Client: The target is HyaD2, with this sequence: MTTDIYTKKILIFGCGNTLFANDGFGPAVVEHLNRNYTLPDTALALDAGTGIRDFMFDLLLMEDKPEMLIVVDAVTVPSRSPGEVFDIDLTDVPREKLSDFSLHQSPSSNLLKELKDEGGVDVRVIGMHTDAIPNEINPGLAPEVEAAVPRACQRIMELLKDK

The starting minibinder is: SPEEKKREKRLERLVRLFKRWQKFIEDFLERHEERGEEMDEEDVEDAEDLMRFLSKLADKLEEDMPELAEEIRDIVRRLARLLQ

Predicted complex (target, then binder):
Amino acid sequence: MTTDIYTKKILIFGCGNTLFANDGFGPAVVEHLNRNYTLPDTALALDAGTGIRDFMFDLLLMEDKPEMLIVVDAVTVPSRSPGEVFDIDLTDVPREKLSDFSLHQSPSSNLLKELKDEGGVDVRVIGMHTDAIPNEINPGLAPEVEAAVPRACQRIMELLKDK
Amino acid sequence: SPEEKKREKRLERLVRLFKRWQKFIEDFLERHEERGEEMDEEDVEDAEDLMRFLSKLADKLEEDMPELAEEIRDIVRRLARLLQ
């Protein structure tokens, strides 16, 4: 890649494993966003898969951090409707997803919170509620989750407009 | 000078970052190096992540704070030995 992702002012990460049903939501949002929208030159959306911690460590070390980081992820929040898209406060990230953003033996090491509090990064998490993700390989999104992909893209574009 | 002030701010941020993780690193090494506790899959992932992070941090500190960079590289070597 000749373009350095760490020169962008806005980074959008789609998180999750596309092999496991609705856990592919984040990557699907990034794919849809890149295929169907024109992002500003200062922004980059990419599929982080299950490896977002490596990106977070790199960002923590940078002097010139991005202005904004948007993370897109499927979560289970029982008070929400299936396929519902919503902003998640960093203190409310569900426990089963927290391990993607922290060292396992140090729960206080929430890397997103570190970027926000110490790095001055505007960190946003966009969640989509889904029921528990099965343990078996079954690629593909449920219809209500597929319908949520454009809604998440719209929310992302709204956030970019404010920048 | 403005360039010197920017450099000092950068170094202060990097040192603060290391100190934030230092207690975790010390506890990790105490458990696995000193007490010989077995590393499960999560411990291995944490050690690997720390090695990558700390190696990059030492590289950034090498020119301006070589003694701290060497301390950090020693930690990386200790983590590498645990992963053998």
């Amino acid at each position: 890649m000749t373009t350095d992702i760490y020169t962008k002012k806005i980074l959008i990460f789609g998180c999750g494993n596309t092999l496991f049903a609705n856990d592919g939501f984040g990557p699907a949002v990034v794919e849809h966003l890149n295929r169907n929208y024109t992002l500003p030159d200062t922004a980059l959306a990419l599929d982080a898969g299950t490896g977002i911690r490596d990106f977070m460590f790199d960002l923590l070390l940078m002097e010139d951090k991005p202005e904004m980081l948007i993370v897109v992820d499927a979560v289970t929040v029982p008070s929400r409707s299936p396929g519902e898209v919503f902003d998640i406060d960093l203190t409310d990230v569900p426990r089963e997803k927290l391990s993607d953003f922290s060292l396992h033996q140090s729960p206080s090491s929430n890397l997103l919170k570190e970027l926000k509090d110490e790095g001055g990064v505007d960190v946003r998490v966009i969640g989509m509620h889904t029921d528990a993700i099965p343990n078996e390989i079954n690629p593909g999104l449920a219809p209500e989750v597929e319908a949520a992909v454009p809604r998440a893209c719209q929310r992302i574009m709204e956030l970019l407009k404010d920048k | 000078s403005p360039e010197e002030k920017k450099r000092e701010k950068r170094l202060e941020r990097l040192v603060r970052l290391f100190k934030r993780w230092q207690k975790f690193i010390e506890d990790f090494l105490e458990r696995h190096e000193e007490r010989g506790e077995e590393m499960d899959e999560e411990d291995v992932e944490d050690a690997e992540d720390l090695m990558r992070f700390l190696s990059k941090l030492a590289d950034k500190l090498e020119e301006d704070m070589p003694e701290l960079a060497e301390e950090i590289r020693d930690i990386v070597r200790r983590l590498a030995r645990l992963l053998q």

Consultant: All the structures and binding outcomes we discuss are computed predictions, not measurements.

Client: Does changing the binder's R to W at position 13 cost us anything in binding?

Consultant: No, predicted binding holds. In the binder's first helix, R13 sits near the target's K65, another positive charge. Tryptophan instead hydrogen bonds to the target's L60 backbone and rests against its E118, but binder R16 loses its salt bridge to E118. These effects may cancel. The parent sequence, meaning the best design so far, stays as it is.

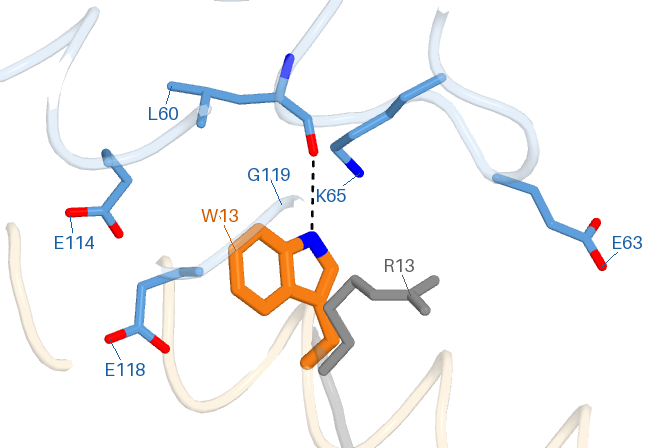
R to W at position 13, with the old side chain gray, the new one orange and target residues, including L60, K65 and E118, blue. In every panel, a dashed line is a polar contact in that particular model; the text counts only contacts that most of the models share.

Client: Would you label the mutant with L to F at position 17 a gain, a loss or neutral?

Consultant: Neutral, as modelled. This first-helix leucine only grazes the target's L60, L61 and E114, while phenylalanine settles against L60 and E114. Elsewhere, binder F24 loses contact with target Q105 and S106, and binder D43 loses its hydrogen bond to Q105. Closer packing here seems to be paid for at that target loop, and we keep leucine.

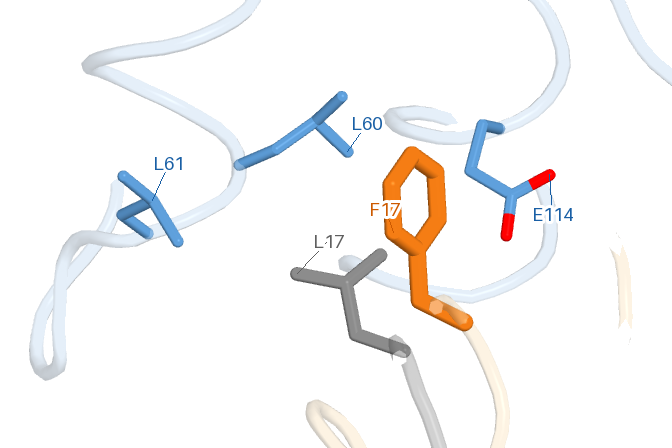
L to F at position 17, beside the target's L60, L61 and E114.

Client: Which direction does binding move with W to R at position 21?

Consultant: Upward, in the prediction. From the first helix, tryptophan lies against the target's F57, L103, S109 and L111. Arginine trades that packing for a salt bridge with target E114. I infer that pairing with this acidic residue is worth more here than a bulky ring against the hydrophobic surface. This mutant becomes the parent sequence.

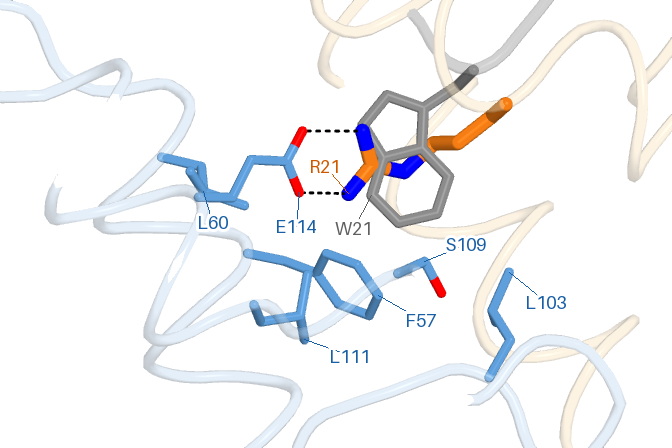
W to R at position 21, among the target's F57, L103, S109, L111 and E114.

Client: How is the favourability of binding affected by R to N at position 31?

Consultant: It is predicted to be about the same. R31, in the first helix, just brushes the target's Q105, and the shorter asparagine finds no lasting partner. There appears to be little to lose in this parent sequence, and arginine stays.

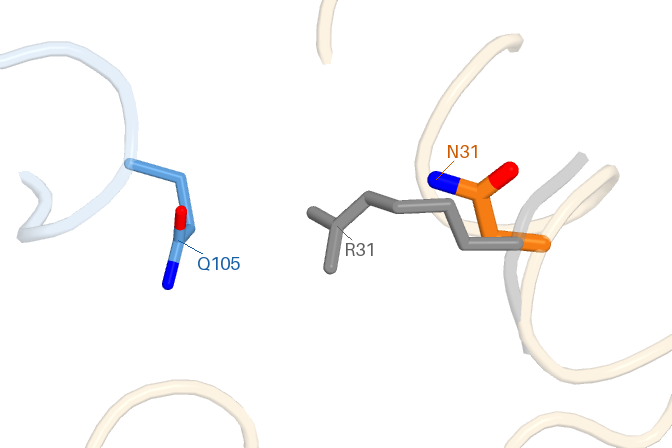
R to N at position 31, shown with the target's Q105.

Client: Does F to T at position 53 cost us anything?

Consultant: Yes, predicted binding weakens. F53, in the second helix, lies against the target's F57 and L61, whereas threonine reaches only F57. The binder also shifts. Its R10 gains a salt bridge with target E63 and its K56 meets target F57, but its F24 leaves target L103 and S106, and its E45 loses a hydrogen bond to target H104. A small polar side chain probably covers this hydrophobic patch poorly, so we keep phenylalanine.

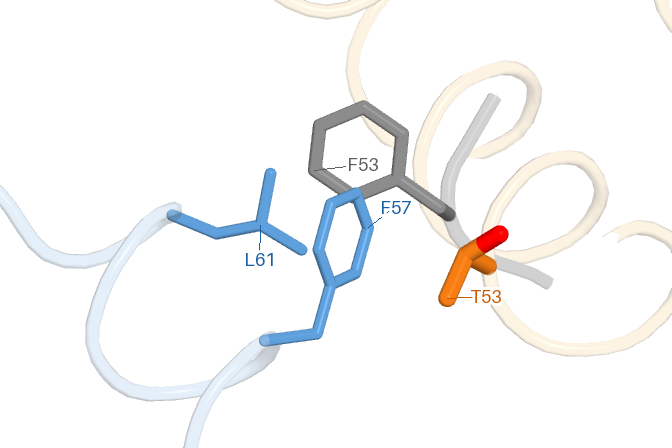
F to T at position 53, beside the target's F57 and L61.

Client: Is R to L at position 21 a gain, a loss or neutral?

Consultant: A predicted loss. Leucine touches the target's F101 but cannot form the salt bridge with its E114. Binder R10 gains a salt bridge to target E63, while the binder's R20, F24 and E45 give up interactions with the target's E118, S106 and H104, respectively. With both leucine and tryptophan behind arginine, this position seems to prefer charge pairing to hydrophobic contact. R21 stays.

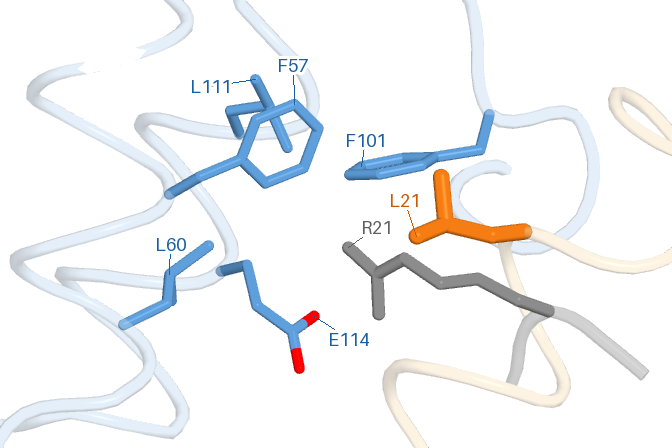
R to L at position 21, with target residues including F101 and E114.

Client: Which way does binding move with F to Y at position 53?

Consultant: Downward, as computed. Tyrosine meets the target's F57 and L61 just as phenylalanine does, while binder K56 moves its packing from target L61 to D58. Those contacts don't clearly explain the drop, though the added hydroxyl may be awkward in such a nonpolar spot. The parent sequence keeps F53.

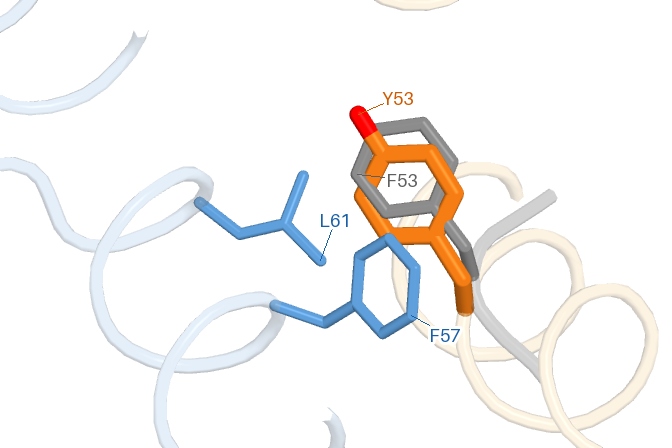
F to Y at position 53, beside the target's F57 and L61.

Client: What happens to the favourability of binding with K to R at position 6?

Consultant: It is essentially unaffected in the prediction. K6, early in the first helix, forms a salt bridge with the target's E63 in the parent sequence. Arginine keeps the charge but makes no persistent contact, which suggests that this bridge contributes little. We stay with lysine.

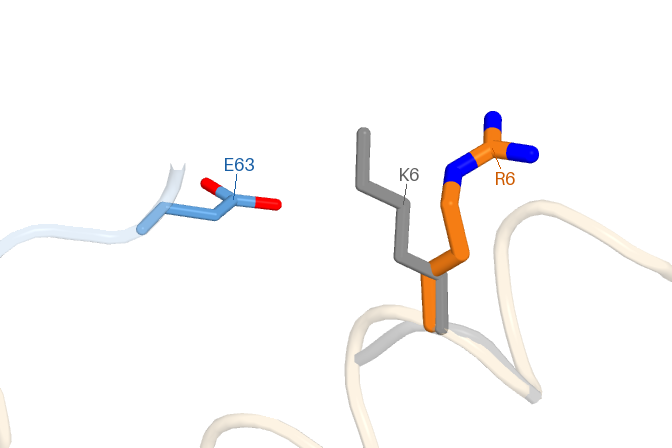
K to R at position 6, shown with the target's E63.

Client: Is there any cost to changing K to T at position 56?

Consultant: Yes, a large loss of predicted binding. From the second helix, lysine lies against the target's L61 and forms a salt bridge with its D58. Threonine retains only the L61 contact, and binder E45 loses its hydrogen bond to target H104. The missing bridge need not be the cause: threonine is short and branches next to the backbone, so it may both cover less surface and suit the helix poorly. We keep K56.

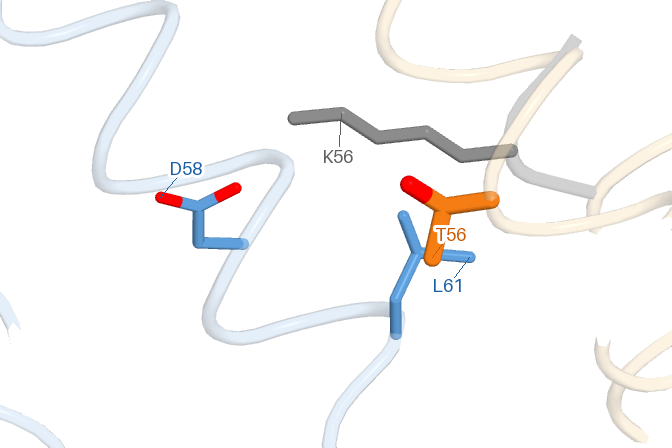
K to T at position 56, beside the target's D58 and L61.

Client: How would you label R to M at position 13: gain, loss or neutral?

Consultant: A predicted gain. In the parent sequence, R13 hydrogen bonds to the target's L60 backbone but sits near its positive K65. Methionine only skims the target's L60, K65 and E118. The binder repositions, with its R10 gaining a hydrogen bond to the target's L61 backbone, its F24 leaving target L103 and S106, and its D46 also leaving L103. Relief of repulsion may help, but tryptophan removes the charge too without a benefit, so methionine's slim, flexible shape probably matters. This change joins R21 in the parent sequence.

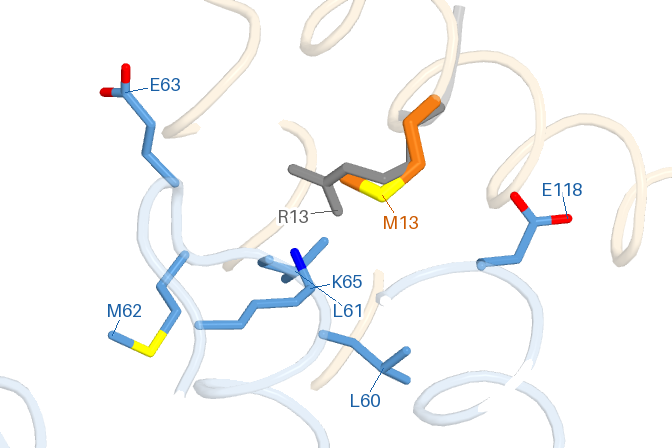
R to M at position 13, with target residues including L60, L61, K65 and E118.

Client: In which direction does M to I at position 13 take binding?

Consultant: Downward, according to the model. Of methionine's light contacts with the target's L60, K65 and E118, isoleucine keeps only the last, although binder D49 gains packing against target F57. Such faint contacts explain little, but being uncharged and hydrophobic is evidently not enough. The stiffer, branched side chain may fit less easily, and methionine stays.

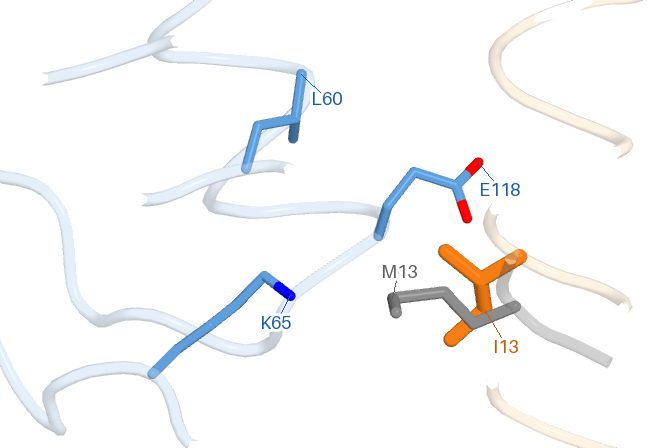
M to I at position 13, near the target's L60, K65 and E118.

Client: How does R to Y at position 10 affect the favourability of binding?

Consultant: It is predicted to go up. This first-helix arginine hydrogen bonds to the target's L61 backbone and rests on its E63. Tyrosine does both and also lies against target M62. Farther along, binder F24 regains target L103 and S106, and binder R31 hydrogen bonds to target Q105. Tyrosine plausibly suits the M62 loop because it offers a broad ring while still being able to donate a hydrogen bond. We carry Y10 forward with M13 and R21.

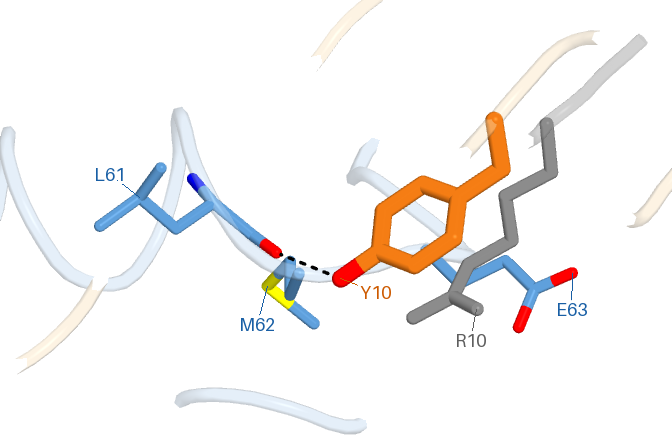
R to Y at position 10, beside the target's L61, M62 and E63.

Client: Do we give up any binding with D to F at position 46?

Consultant: No, modelled binding holds. D46, in the second helix, touches the target's L103 and H104 and hydrogen bonds to the backbones and side chains of its H104 and Q105. Phenylalanine simply rests on H104. Binder F24 also loses target L103, and binder E45 loses H104. In exchange, the binder's R20, R21 and R52 gain packing against the target's S108, L103 and D54, respectively. That may offset the lost polar network, but with no net advantage we keep aspartate.

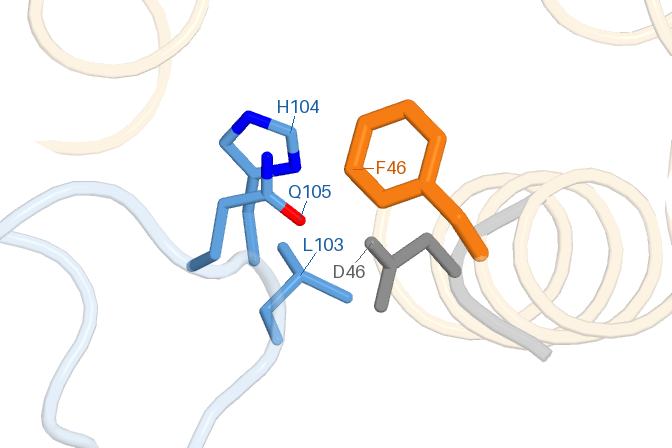
D to F at position 46, beside the target's L103, H104 and Q105.

Client: Gain, loss or neutral for the mutant with K to L at position 56?

Consultant: Neutral, by prediction. Lysine now lies against the target's F57 and L61 as well as pairing with its D58. Leucine preserves that packing without the salt bridge, while binder D46 loses contact with target L103. Set beside threonine's large loss in an earlier parent sequence, this suggests that nonpolar reach and a good fit to the helix matter more than charge. Lysine remains.

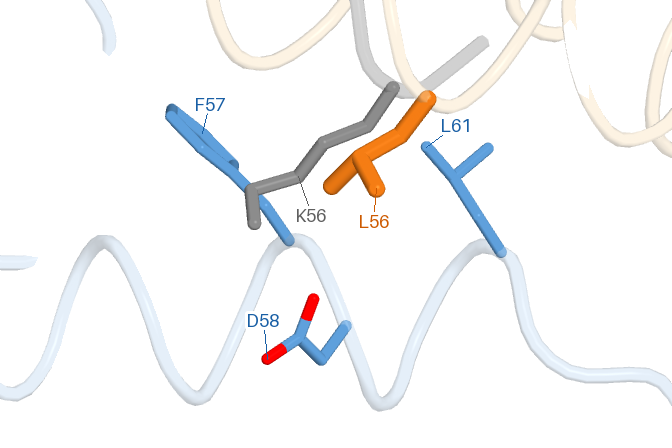
K to L at position 56, beside the target's F57, D58 and L61.

Client: Where does binding move with R to K at position 7?

Consultant: It stays roughly flat in the prediction. R7, in the first helix, forms a salt bridge with the target's E63, which lysine hardly reaches. As at binder position 6, an individual bridge to this loop residue seems dispensable. The parent sequence is unchanged.

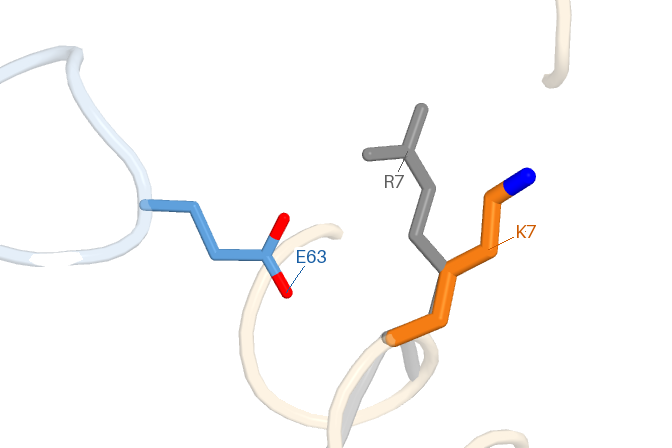
R to K at position 7, shown with the target's E63.

Client: Which design comes out best overall?

Consultant: The one combining W to R at position 21, R to M at position 13 and R to Y at position 10. Its predicted binding is far better than the starting design's, and its interface is modelled with confidence. Its sequence is: SPEEKKREKYLEMLVRLFKRRQKFIEDFLERHEERGEEMDEEDVEDAEDLMRFLSKLADKLEEDMPELAEEIRDIVRRLARLLQ

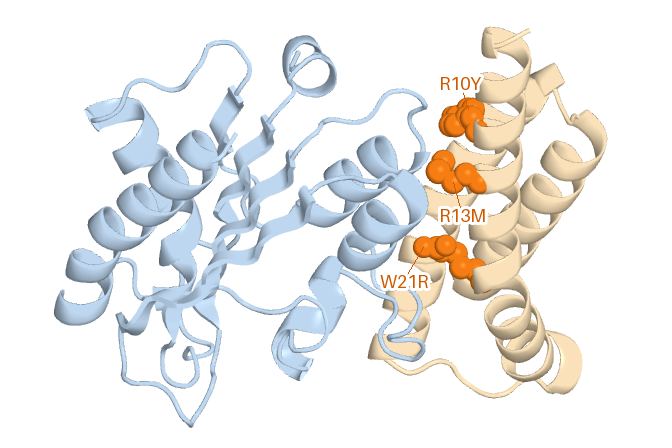
The whole final complex, with the target pale blue, the binder pale orange and the side chains that differ from the start as orange spheres.

Client: What does this target want from a binder?

Consultant: The predictions favour nonpolar cover over the target's F57, L60 and L61. Binder position 53 does best with phenylalanine, and position 56 with a side chain that has hydrocarbon reach, such as lysine or leucine. The binder's L14, L17, L57 and K60 also line that patch.

Around it, they favour tyrosine at binder position 10 against the target's L61 to E63, flexible, uncharged methionine at 13, and arginine at 21 to pair with target E114. The binder's R16, R20, D49 and R52 add salt bridges, though no mutant tests them directly. Binder F24, E45 and D46 help hold the target's loop from L103 to S106, where position 46 tolerates either aspartate's hydrogen bonds or phenylalanine's packing.

The predictions argue against threonine or tyrosine at binder position 53, tryptophan or leucine at 21, isoleucine at 13 and, above all, threonine at 56.